# Editing a nanobody against a YbaK domain protein

The target was a YbaK/aminoacyl-tRNA synthetase-associated domain-containing protein: MEVFEEIRKRLASKGIPFKTMTHEPVFTSEEAARVRGTTLESGAKAMVLRSGGKFYMFVISAAKKIDMRKAKKILGTKSLSFATPEEVFQNCHCEIGAVPPFGDLFGLEVFVDESVAGQETMNFNAGRHDTSMQMESKDYLKVVKHRLSSFSE

The starting binder was a 124-residue nanobody: QVKLEESGGGLVQAGGSLRLSCAASERIQSGSVMAWFRQAPGAEREFVAVISWLGGTTYYADSVKGRFTISRDNAKVTVYLQMNNLKREDTAVYFCAVIDSNDFDVKPENVDYWGQGTQVTVSS

Modelled complex:
Amino acid sequence: MEVFEEIRKRLASKGIPFKTMTHEPVFTSEEAARVRGTTLESGAKAMVLRSGGKFYMFVISAAKKIDMRKAKKILGTKSLSFATPEEVFQNCHCEIGAVPPFGDLFGLEVFVDESVAGQETMNFNAGRHDTSMQMESKDYLKVVKHRLSSFSE
Amino acid sequence: QVKLEESGGGLVQAGGSLRLSCAASERIQSGSVMAWFRQAPGAEREFVAVISWLGGTTYYADSVKGRFTISRDNAKVTVYLQMNNLKREDTAVYFCAVIDSNDFDVKPENVDYWGQGTQVTVSS
Repeated sequence: MEVFEEIRKRLASKGIPFKTMTHEPVFTSEEAARVRGTTLESGAKAMVLRSGGKFYMFVISAAKKIDMRKAKKILGTKSLSFATPEEVFQNCHCEIGAVPPFGDLFGLEVFVDESVAGQETMNFNAGRHDTSMQMESKDYLKVVKHRLSSFSE
Repeated sequence: QVKLEESGGGLVQAGGSLRLSCAASERIQSGSVMAWFRQAPGAEREFVAVISWLGGTTYYADSVKGRFTISRDNAKVTVYLQMNNLKREDTAVYFCAVIDSNDFDVKPENVDYWGQGTQVTVSS
């Protein structure tokens, strides 16, 4: 699966405007914001979590930290952990830090934090550390099957 | 439990070269990244270079671009840092690091496994 190409096809087929950028690889949220020329808050992190043999995607602003207690309550589970790097690669075909917020492409249920919905635009790595995509947050919420929630600290 | 063993440090004249090695005791997980950090006396650890384990994608701190090269040998589970045209400001303890967390950036506070470090001293 070519993750970037699958995202591009979905957005194009729905007439959703987006920008792409190829840049030097970035491995921090601050570096990503710098090379993109965008705010840290508009960066979106896609975190893959595991409970009971199932995987979930939690999407949050790069300026925020996930509150695992809130995430557990949302899922109604007592046991929740981050997927291992190998599990992330197996489910999403991406390395950690490069996973885009399109978990429904991978068969993952997607939860989106209010910190993402509150931004006019969102910026994310699109399957590679050297490739970014930007789109309007309202458009993202229309094209990605998700549950809007609050799970930031 | 991954254990990291650095080697190759030492004393070198400015303009010289050194090659650091970092051997892992067991398989590095798919999707992990491996990095080099360094710490000069009285300073915080700073990023030097990172390589993605599967894809071989690399990135370097501005201060070392064009002089340092990170590489890997998957068969030996080993990562290398080739340091050319060394300068006095490169003097530091160099640490190998593995980052496995999928929520965190490549920063010292997010490192899951550290090596013990190897001293690099650049003389004039």

The target site combined hydrophobic side chains (Phe27, Met47, Phe82, Pro85, Phe89, Ile96) with Lys45 and several glutamates, including Glu30, Glu86 and Glu95. All three of the nanobody's binding loops, CDR1 to CDR3, reached it. Numbering runs sequentially along each chain and follows no antibody scheme.

Structures and outcomes alike were computed, not measured: each effect reflects how a structure prediction model scored the interface. Each variant was made from the best binder so far, the incumbent, and compared with it.

Variant 1. Changing serine 32 to aspartate, threonine 57 to valine and asparagine 102 to arginine was predicted to weaken binding. In CDR3, Asn102 had hydrogen-bonded to the target backbone at Val48 and Ala83 while lying against Phe82, Val88 and Ile96. A long, charged arginine may have fitted poorly there, but the variant could not be placed reliably, and no single edit could be blamed.

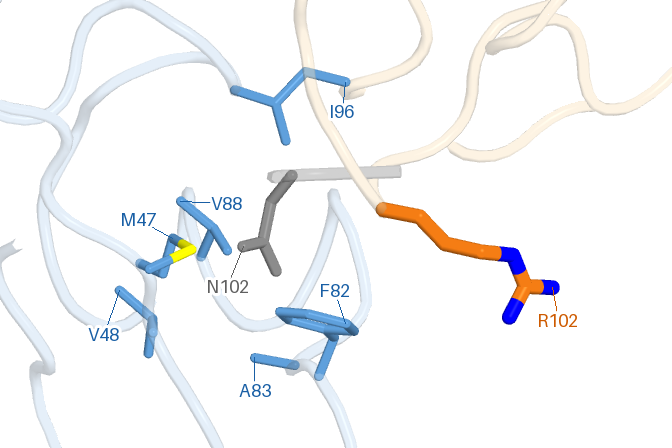
Asparagine 102 to arginine, overlaid on the earlier pose near target Phe82, Ala83 and Ile96, with the old side chain gray, the new one orange and target residues blue. Throughout, dashed lines are the polar contacts of just the one model drawn; some don't hold up in repeat predictions, and the text doesn't count them.

Variant 2. With serine 30 to arginine, valine 33 to phenylalanine and serine 52 to threonine, the design came out ahead in the prediction and became the incumbent. In CDR1, Ser30 had only grazed target Glu86, whereas Arg30 formed a salt bridge and a backbone hydrogen bond with it and lay against Phe89. The binder's Phe33 kept valine's contact with target Phe27 and also reached Ile96 and His129. In CDR2, Thr52 preserved a hydrogen bond to target Glu95 and added packing against Phe27. Together these gains apparently outweighed the loss of salt bridges from binder Arg27 and Lys65.

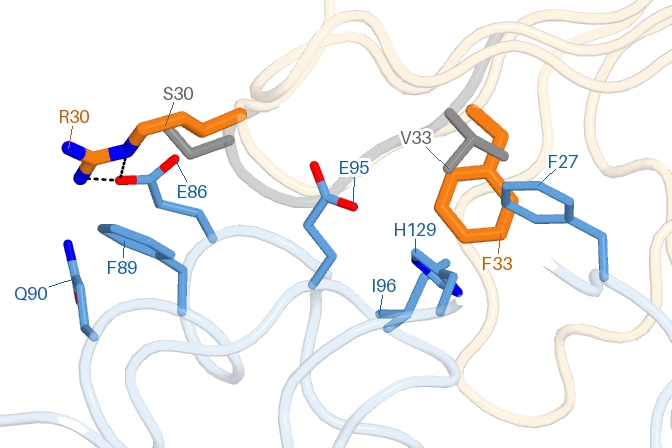
Valine 33 to phenylalanine and serine 30 to arginine, with target Phe27, Glu86, Phe89, Ile96 and His129.

Variant 3. Phenylalanine 33 to glutamate, paired with aspartate 100 to alanine, was far inferior by the score and gave no dependable pose. The first edit replaced the ring covering target Phe27 and Ile96 with a negative charge near Glu95, a plausible cause. The binder's Asp100 had rested on target Pro85, so its loss may also have mattered.

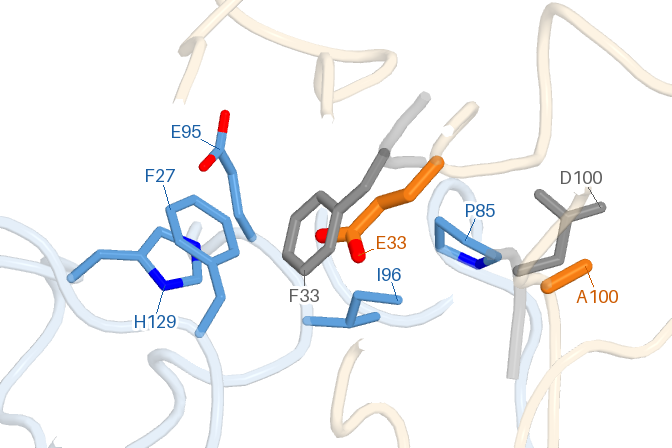
Phenylalanine 33 to glutamate and aspartate 100 to alanine, with target Phe27, Pro85, Glu95 and Ile96.

Variant 4. The single edit of asparagine 102 to glycine was predicted to strengthen binding and was kept. In the incumbent, Asn102 no longer made its original hydrogen bonds and simply leaned on target Phe82. Glycine only brushed target Met47 and Phe82, while framework Lys65 regained its salt bridge to target Glu24. Removing a polar side chain with no target partner may have let CDR3 settle more comfortably.

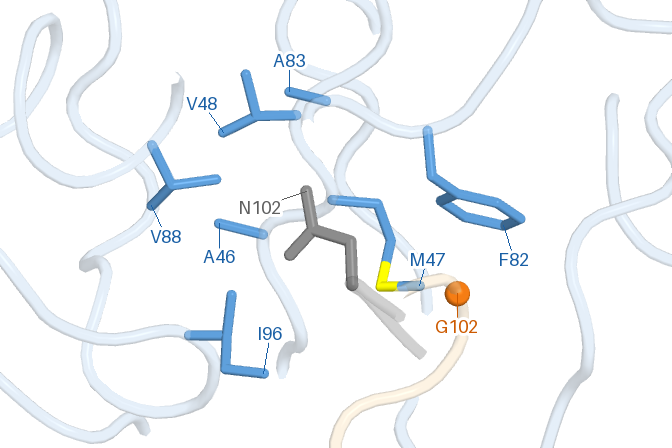
Asparagine 102 to glycine, beside target Met47, Phe82 and Ala83.

Variant 5. Changing serine 101 to glycine left the prediction essentially level, and the incumbent stayed. This CDR3 serine had made no consistent target contact, and glycine merely skimmed target Pro85, so little was gained or lost.

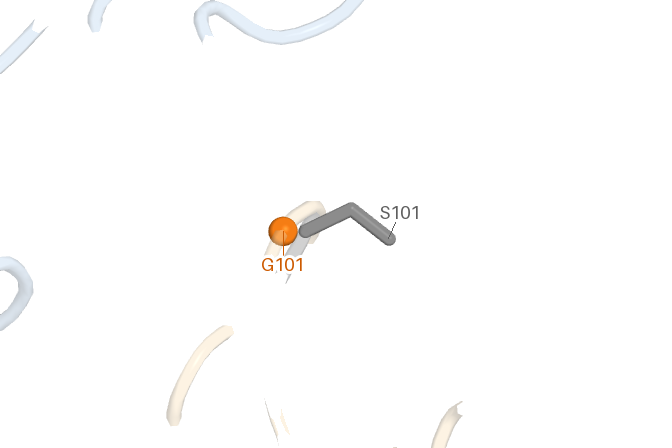
Serine 101 to glycine, with no target residue near enough to draw.

Variant 6. The design with arginine 30 to phenylalanine and glycine 55 to serine was predicted to bind better and took over as incumbent. Phe30 gave up the salt bridge to target Glu86 but retained a backbone hydrogen bond and the packing against Glu86 and Phe89. In CDR2, Ser55 added a side-chain hydrogen bond to target Glu95, and neighboring Leu54 gained a backbone one. A hydroxyl is a good partner for a carboxylate, though neither edit was tested alone.

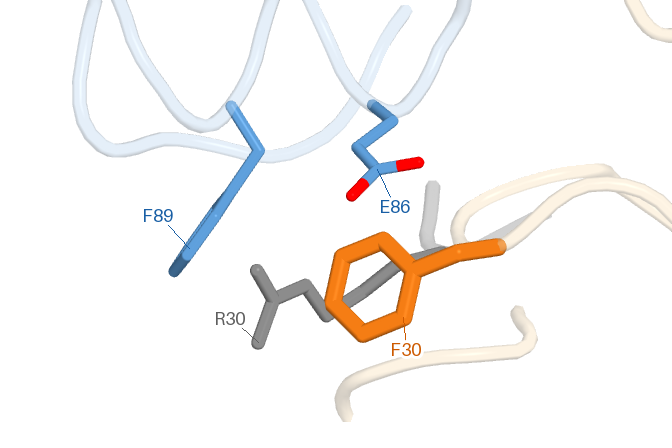
Arginine 30 to phenylalanine, beside target Glu86 and Phe89.

Variant 7. Phenylalanine 30 to arginine, serine 101 to glycine and valine 111 to phenylalanine were together superior by the score, and all were carried forward. Arg30 restored the salt bridge to target Glu86, and binder Gln29 gained hydrogen bonds to target Thr84 and the Glu86 backbone, although binder Leu54 lost its hold on Glu95. Gly101 lightly met target Phe82, Ala83 and Pro85, while position 111 made no consistent contact before or after. Since opposite swaps at position 30 had each accompanied a gain, arginine could not simply be ranked above phenylalanine.

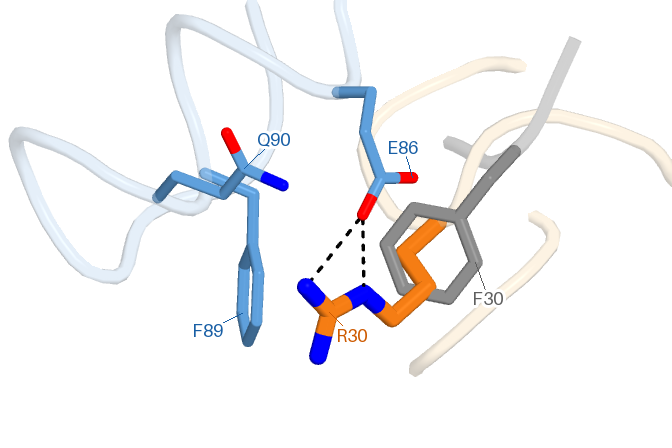
Phenylalanine 30 to arginine, beside target Glu86, Phe89 and Gln90.

Variant 8. Threonine 57 to asparagine, aspartate 100 to glutamate and phenylalanine 104 to valine put the design far behind in the prediction. In CDR3, Phe104 had spanned target Lys45, Met47, Ile96 and Gly97; the smaller valine reached only Ile96. Asn57 loosened the packing on target Pro25 and Phe27, position 100 stayed marginal, and binder Asp105 lost its salt bridge to target Lys45. Reduced hydrophobic coverage was a likely contributor.

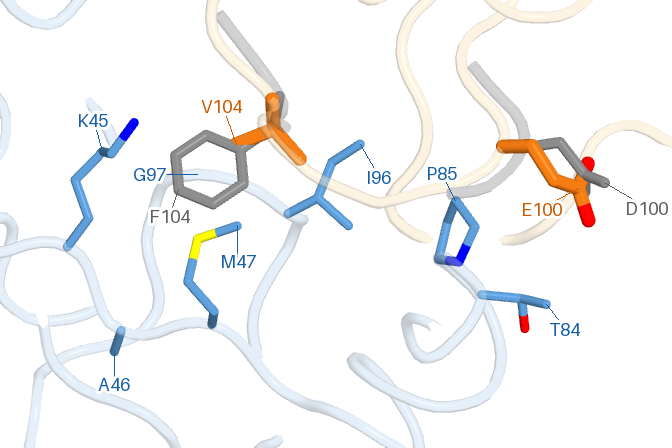
Phenylalanine 104 to valine and aspartate 100 to glutamate, with target Lys45, Met47, Pro85 and Ile96.

Variant 9. Serine 32 to leucine, serine 55 to glycine and glycine 102 to threonine were predicted to weaken binding greatly. No trustworthy pose emerged, so any explanation was tentative. The edits removed a hydroxyl bonded to target Glu95 and added bulk where small residues had faced target Pro85 and Phe82, possibly crowding the interface.

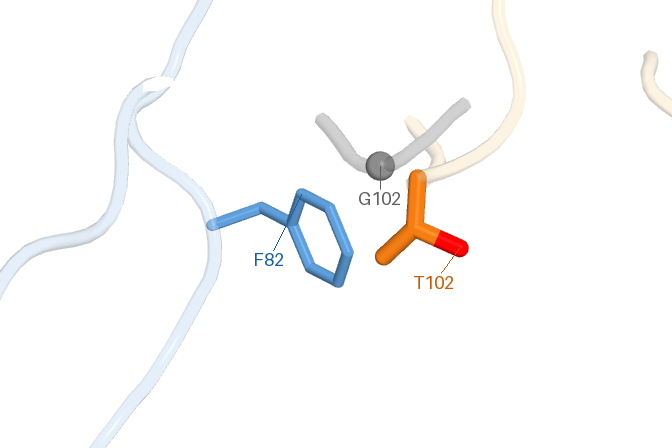
Glycine 102 to threonine, beside target Phe82.

Variant 10. Combining arginine 30 to serine, isoleucine 99 to glycine and glycine 101 to threonine gave a design predicted to bind much worse. Ser30 still met target Phe89 but lost arginine's interactions with Glu86. In CDR3, Gly99 could not replace isoleucine's packing on target Ile96, and Thr101 only grazed that residue. Binder Phe104 also lost target Met47, and binder Asp105 its salt bridge, suggesting that the loop had shifted.

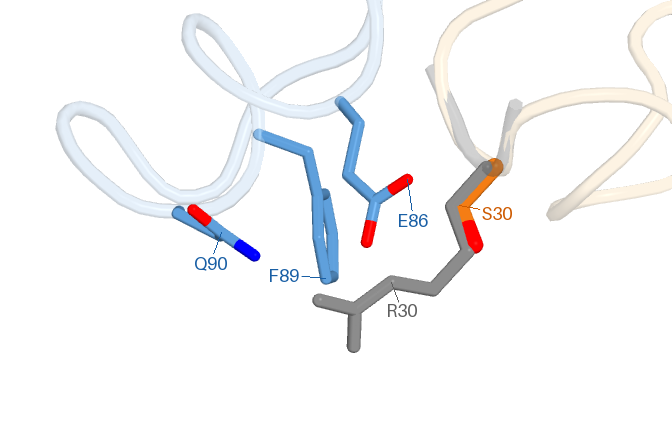
Arginine 30 to serine, beside target Glu86, Phe89 and Gln90.

Variant 11. Serine 32 to methionine with aspartate 105 to tryptophan proved far inferior by the score. Asp105 had hydrogen-bonded to both the side chain and backbone of target Ser29 and paired with Lys45. Tryptophan packed broadly there and removed a like charge near target Glu30, but made none of those polar bonds. Meanwhile Met32 held target Pro85 more loosely than serine had, and binder Gln29 lost its hydrogen bonds. Added bulk seemed a poor exchange for well-placed polar contacts.

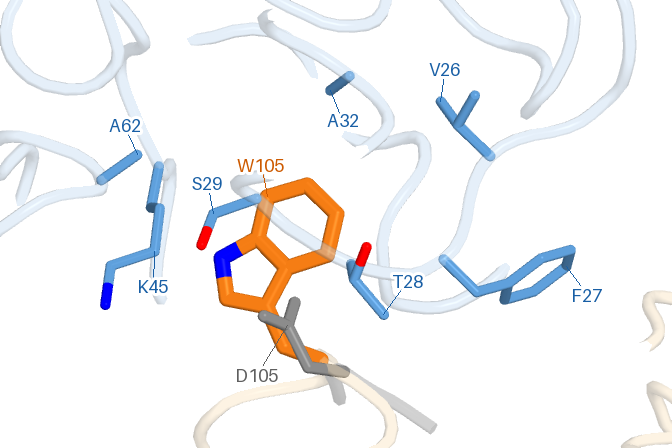
Aspartate 105 to tryptophan, among target Phe27, Thr28, Ser29 and Lys45.

Variant 12. After the edits isoleucine 99 to valine and glycine 101 to phenylalanine, the design came out far behind in the prediction. Val99 still lay against target Ile96, and Phe101 gained packing on target Thr84. The losses appeared elsewhere: binder Phe33 left target His129, and binder Asp105 no longer paired with target Lys45. Accommodating the new ring may have displaced more useful contacts.

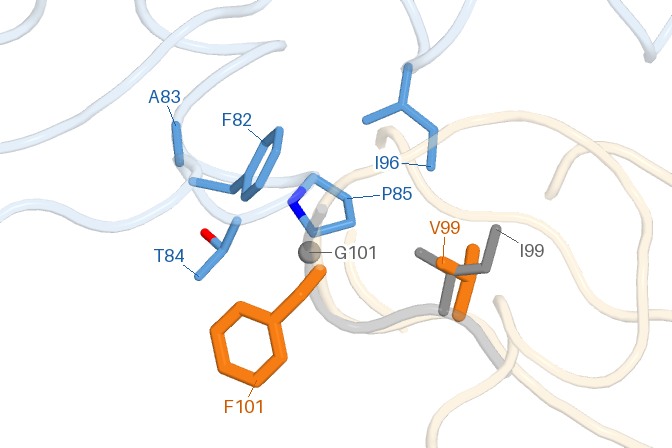
Glycine 101 to phenylalanine and isoleucine 99 to valine, with target Thr84, Pro85 and Ile96.

Variant 13. Glutamine 29 to histidine, threonine 52 to tyrosine and aspartate 105 to asparagine sharply weakened predicted binding and left the pose uncertain. The original residues had all made hydrogen bonds: Gln29 to target Thr84 and Glu86, Thr52 to target Glu95, and Asp105 to target Ser29. Tyrosine may have been too large for threonine's space, and neutral asparagine could not form a salt bridge with target Lys45.

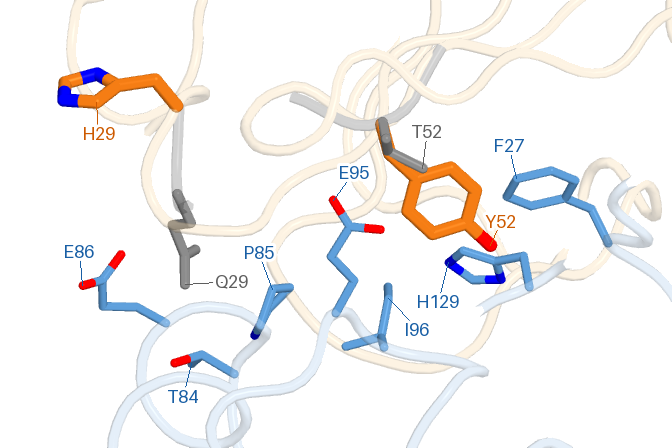
Threonine 52 to tyrosine and glutamine 29 to histidine, overlaid on the earlier pose with target Phe27, Thr84, Glu86 and Glu95.

Variant 14. Threonine 52 to histidine, isoleucine 99 to leucine and valine 106 to isoleucine were predicted to make binding much worse. His52 kept a hydrogen bond to target Glu95 but lost the packing on Phe27, and Leu99 no longer reached target Ile96. Ile106 preserved valine's contacts, while binder Gln29 lost its grip on target Pro85 and Glu86. Side-chain shape may therefore have mattered even where the chemistry was similar.

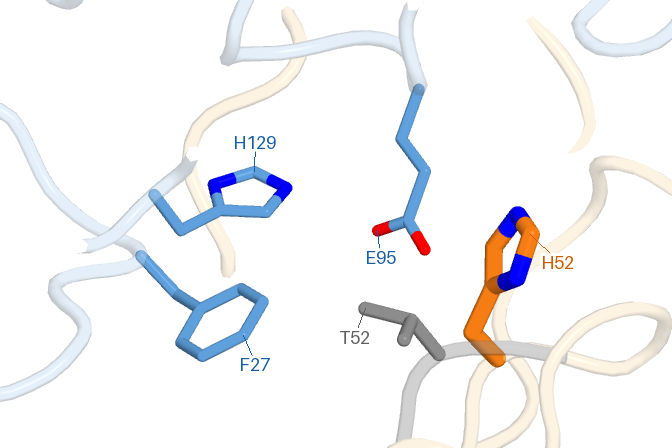
Threonine 52 to histidine, beside target Phe27, Glu95 and His129.

Variant 15. Reverting glycine 101 to serine, with no other edit, was inferior by the score. Both residues only skimmed target Ala83 and Pro85, and serine lost just a faint touch on Phe82, so the contacts explained little. The two residues had been level in variant 5, suggesting that glycine's advantage depended on edits acquired since, perhaps through loop conformation.

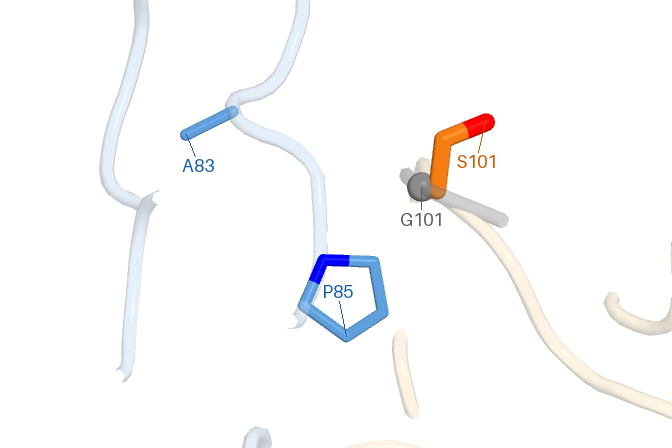
Glycine 101 to serine, beside target Ala83 and Pro85.

Variant 16. With glutamine 29 to lysine, valine 50 to isoleucine and leucine 54 to histidine, the design fell far behind in the prediction. Despite its complementary charge, Lys29 hardly engaged target Glu86 and lost glutamine's hydrogen bonds. Ile50 still met target Phe27, and His54 kept target Phe89 while adding contact with Glu95. The damage seemed concentrated in CDR1, where Arg30 lost its salt bridge, Gly31 its backbone bond to target Ile96, and Ser32 its packing on target Pro85.

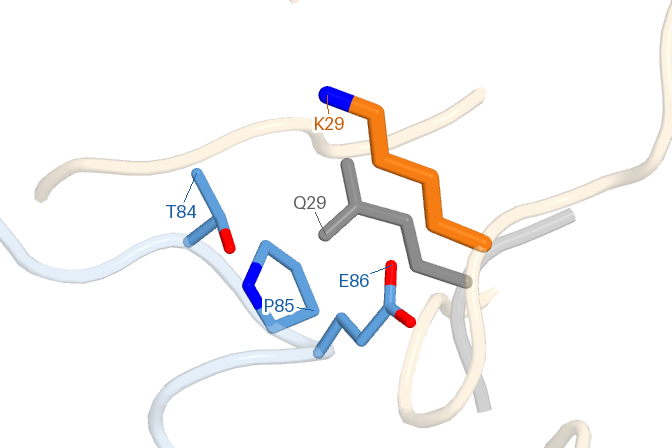
Glutamine 29 to lysine, beside target Thr84, Pro85 and Glu86.

Variant 17. Leucine 54 to tyrosine plus phenylalanine 104 to tryptophan was predicted to weaken binding. Tyr54 kept target Phe89 and added contacts with Glu95, while Trp104 reached target Phe27 and Thr28 but lost Met47. Binder Gln29 moved from target Pro85 and Glu86 toward Thr84. The larger rings may have nudged the binder out of position, though these mixed changes offered no clear explanation.

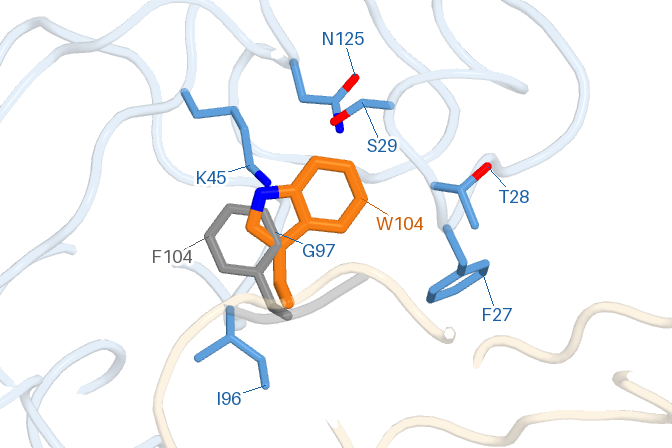
Phenylalanine 104 to tryptophan, among target Phe27, Thr28, Lys45 and Ile96.

Variant 18. On its own, valine 106 to threonine was far inferior by the score, and the binder could not be placed with confidence. In CDR3, Val106 had lain against target Phe27 and shared a backbone hydrogen bond with it. Threonine has nearly the same shape but replaces a methyl with a hydroxyl, so the likely cost was a polar group pressed against a nonpolar surface.

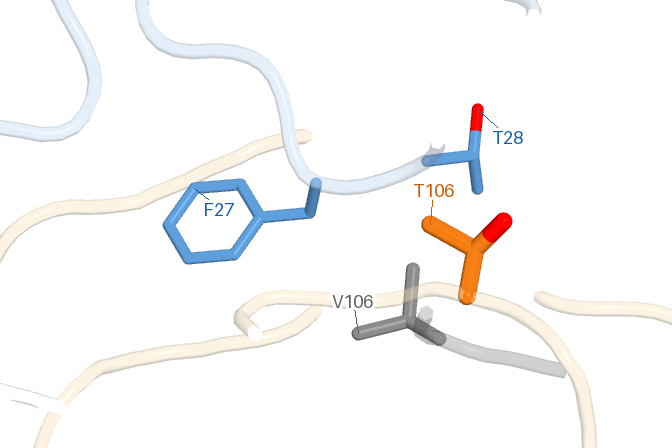
Valine 106 to threonine, overlaid on the earlier pose beside target Phe27 and Thr28.

The best design overall was variant 7: QVKLEESGGGLVQAGGSLRLSCAASERIQRGSFMAWFRQAPGAEREFVAVITWLSGTTYYADSVKGRFTISRDNAKVTVYLQMNNLKREDTAVYFCAVIDGGDFDVKPENFDYWGQGTQVTVSS

It carried serine 30 to arginine, valine 33 to phenylalanine, serine 52 to threonine, glycine 55 to serine, serine 101 to glycine, asparagine 102 to glycine and valine 111 to phenylalanine. It was predicted to bind far better than the starting nanobody, with a confidently modelled interface.

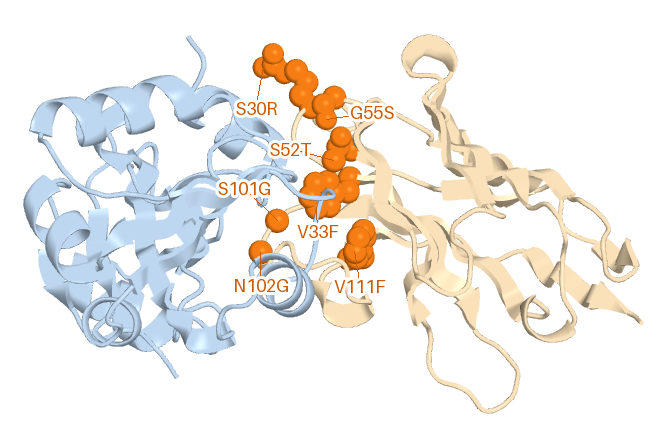
The final complex, with the target pale blue, the binder pale orange and side chains that differ from the start as orange spheres.

The predictions favored a binder that covered target Phe27 and Ile96 with well-fitted hydrophobic side chains: phenylalanine at 33 and 104, isoleucine at 99 and valine at 106. Around that core they favored specific polar partners: small hydroxyl residues at 52 and 55 for target Glu95, glutamine at 29 for target Thr84 and Glu86, and aspartate at 105 for target Ser29 and Lys45. Binder position 30 accepted arginine or phenylalanine, both large enough to lie across target Glu86 and Phe89, while glycine was preferred at 101 and 102.

Only the preferences at binder positions 101, 102 and 106 rested on single edits; the rest were inferred from combinations. With that caution, the predictions argued against polar or charged groups at 33 and 106, smaller side chains at 99 and 104, extra bulk at 32, 52, 101 and 102, and trading established hydrogen bonds and salt bridges for broader packing.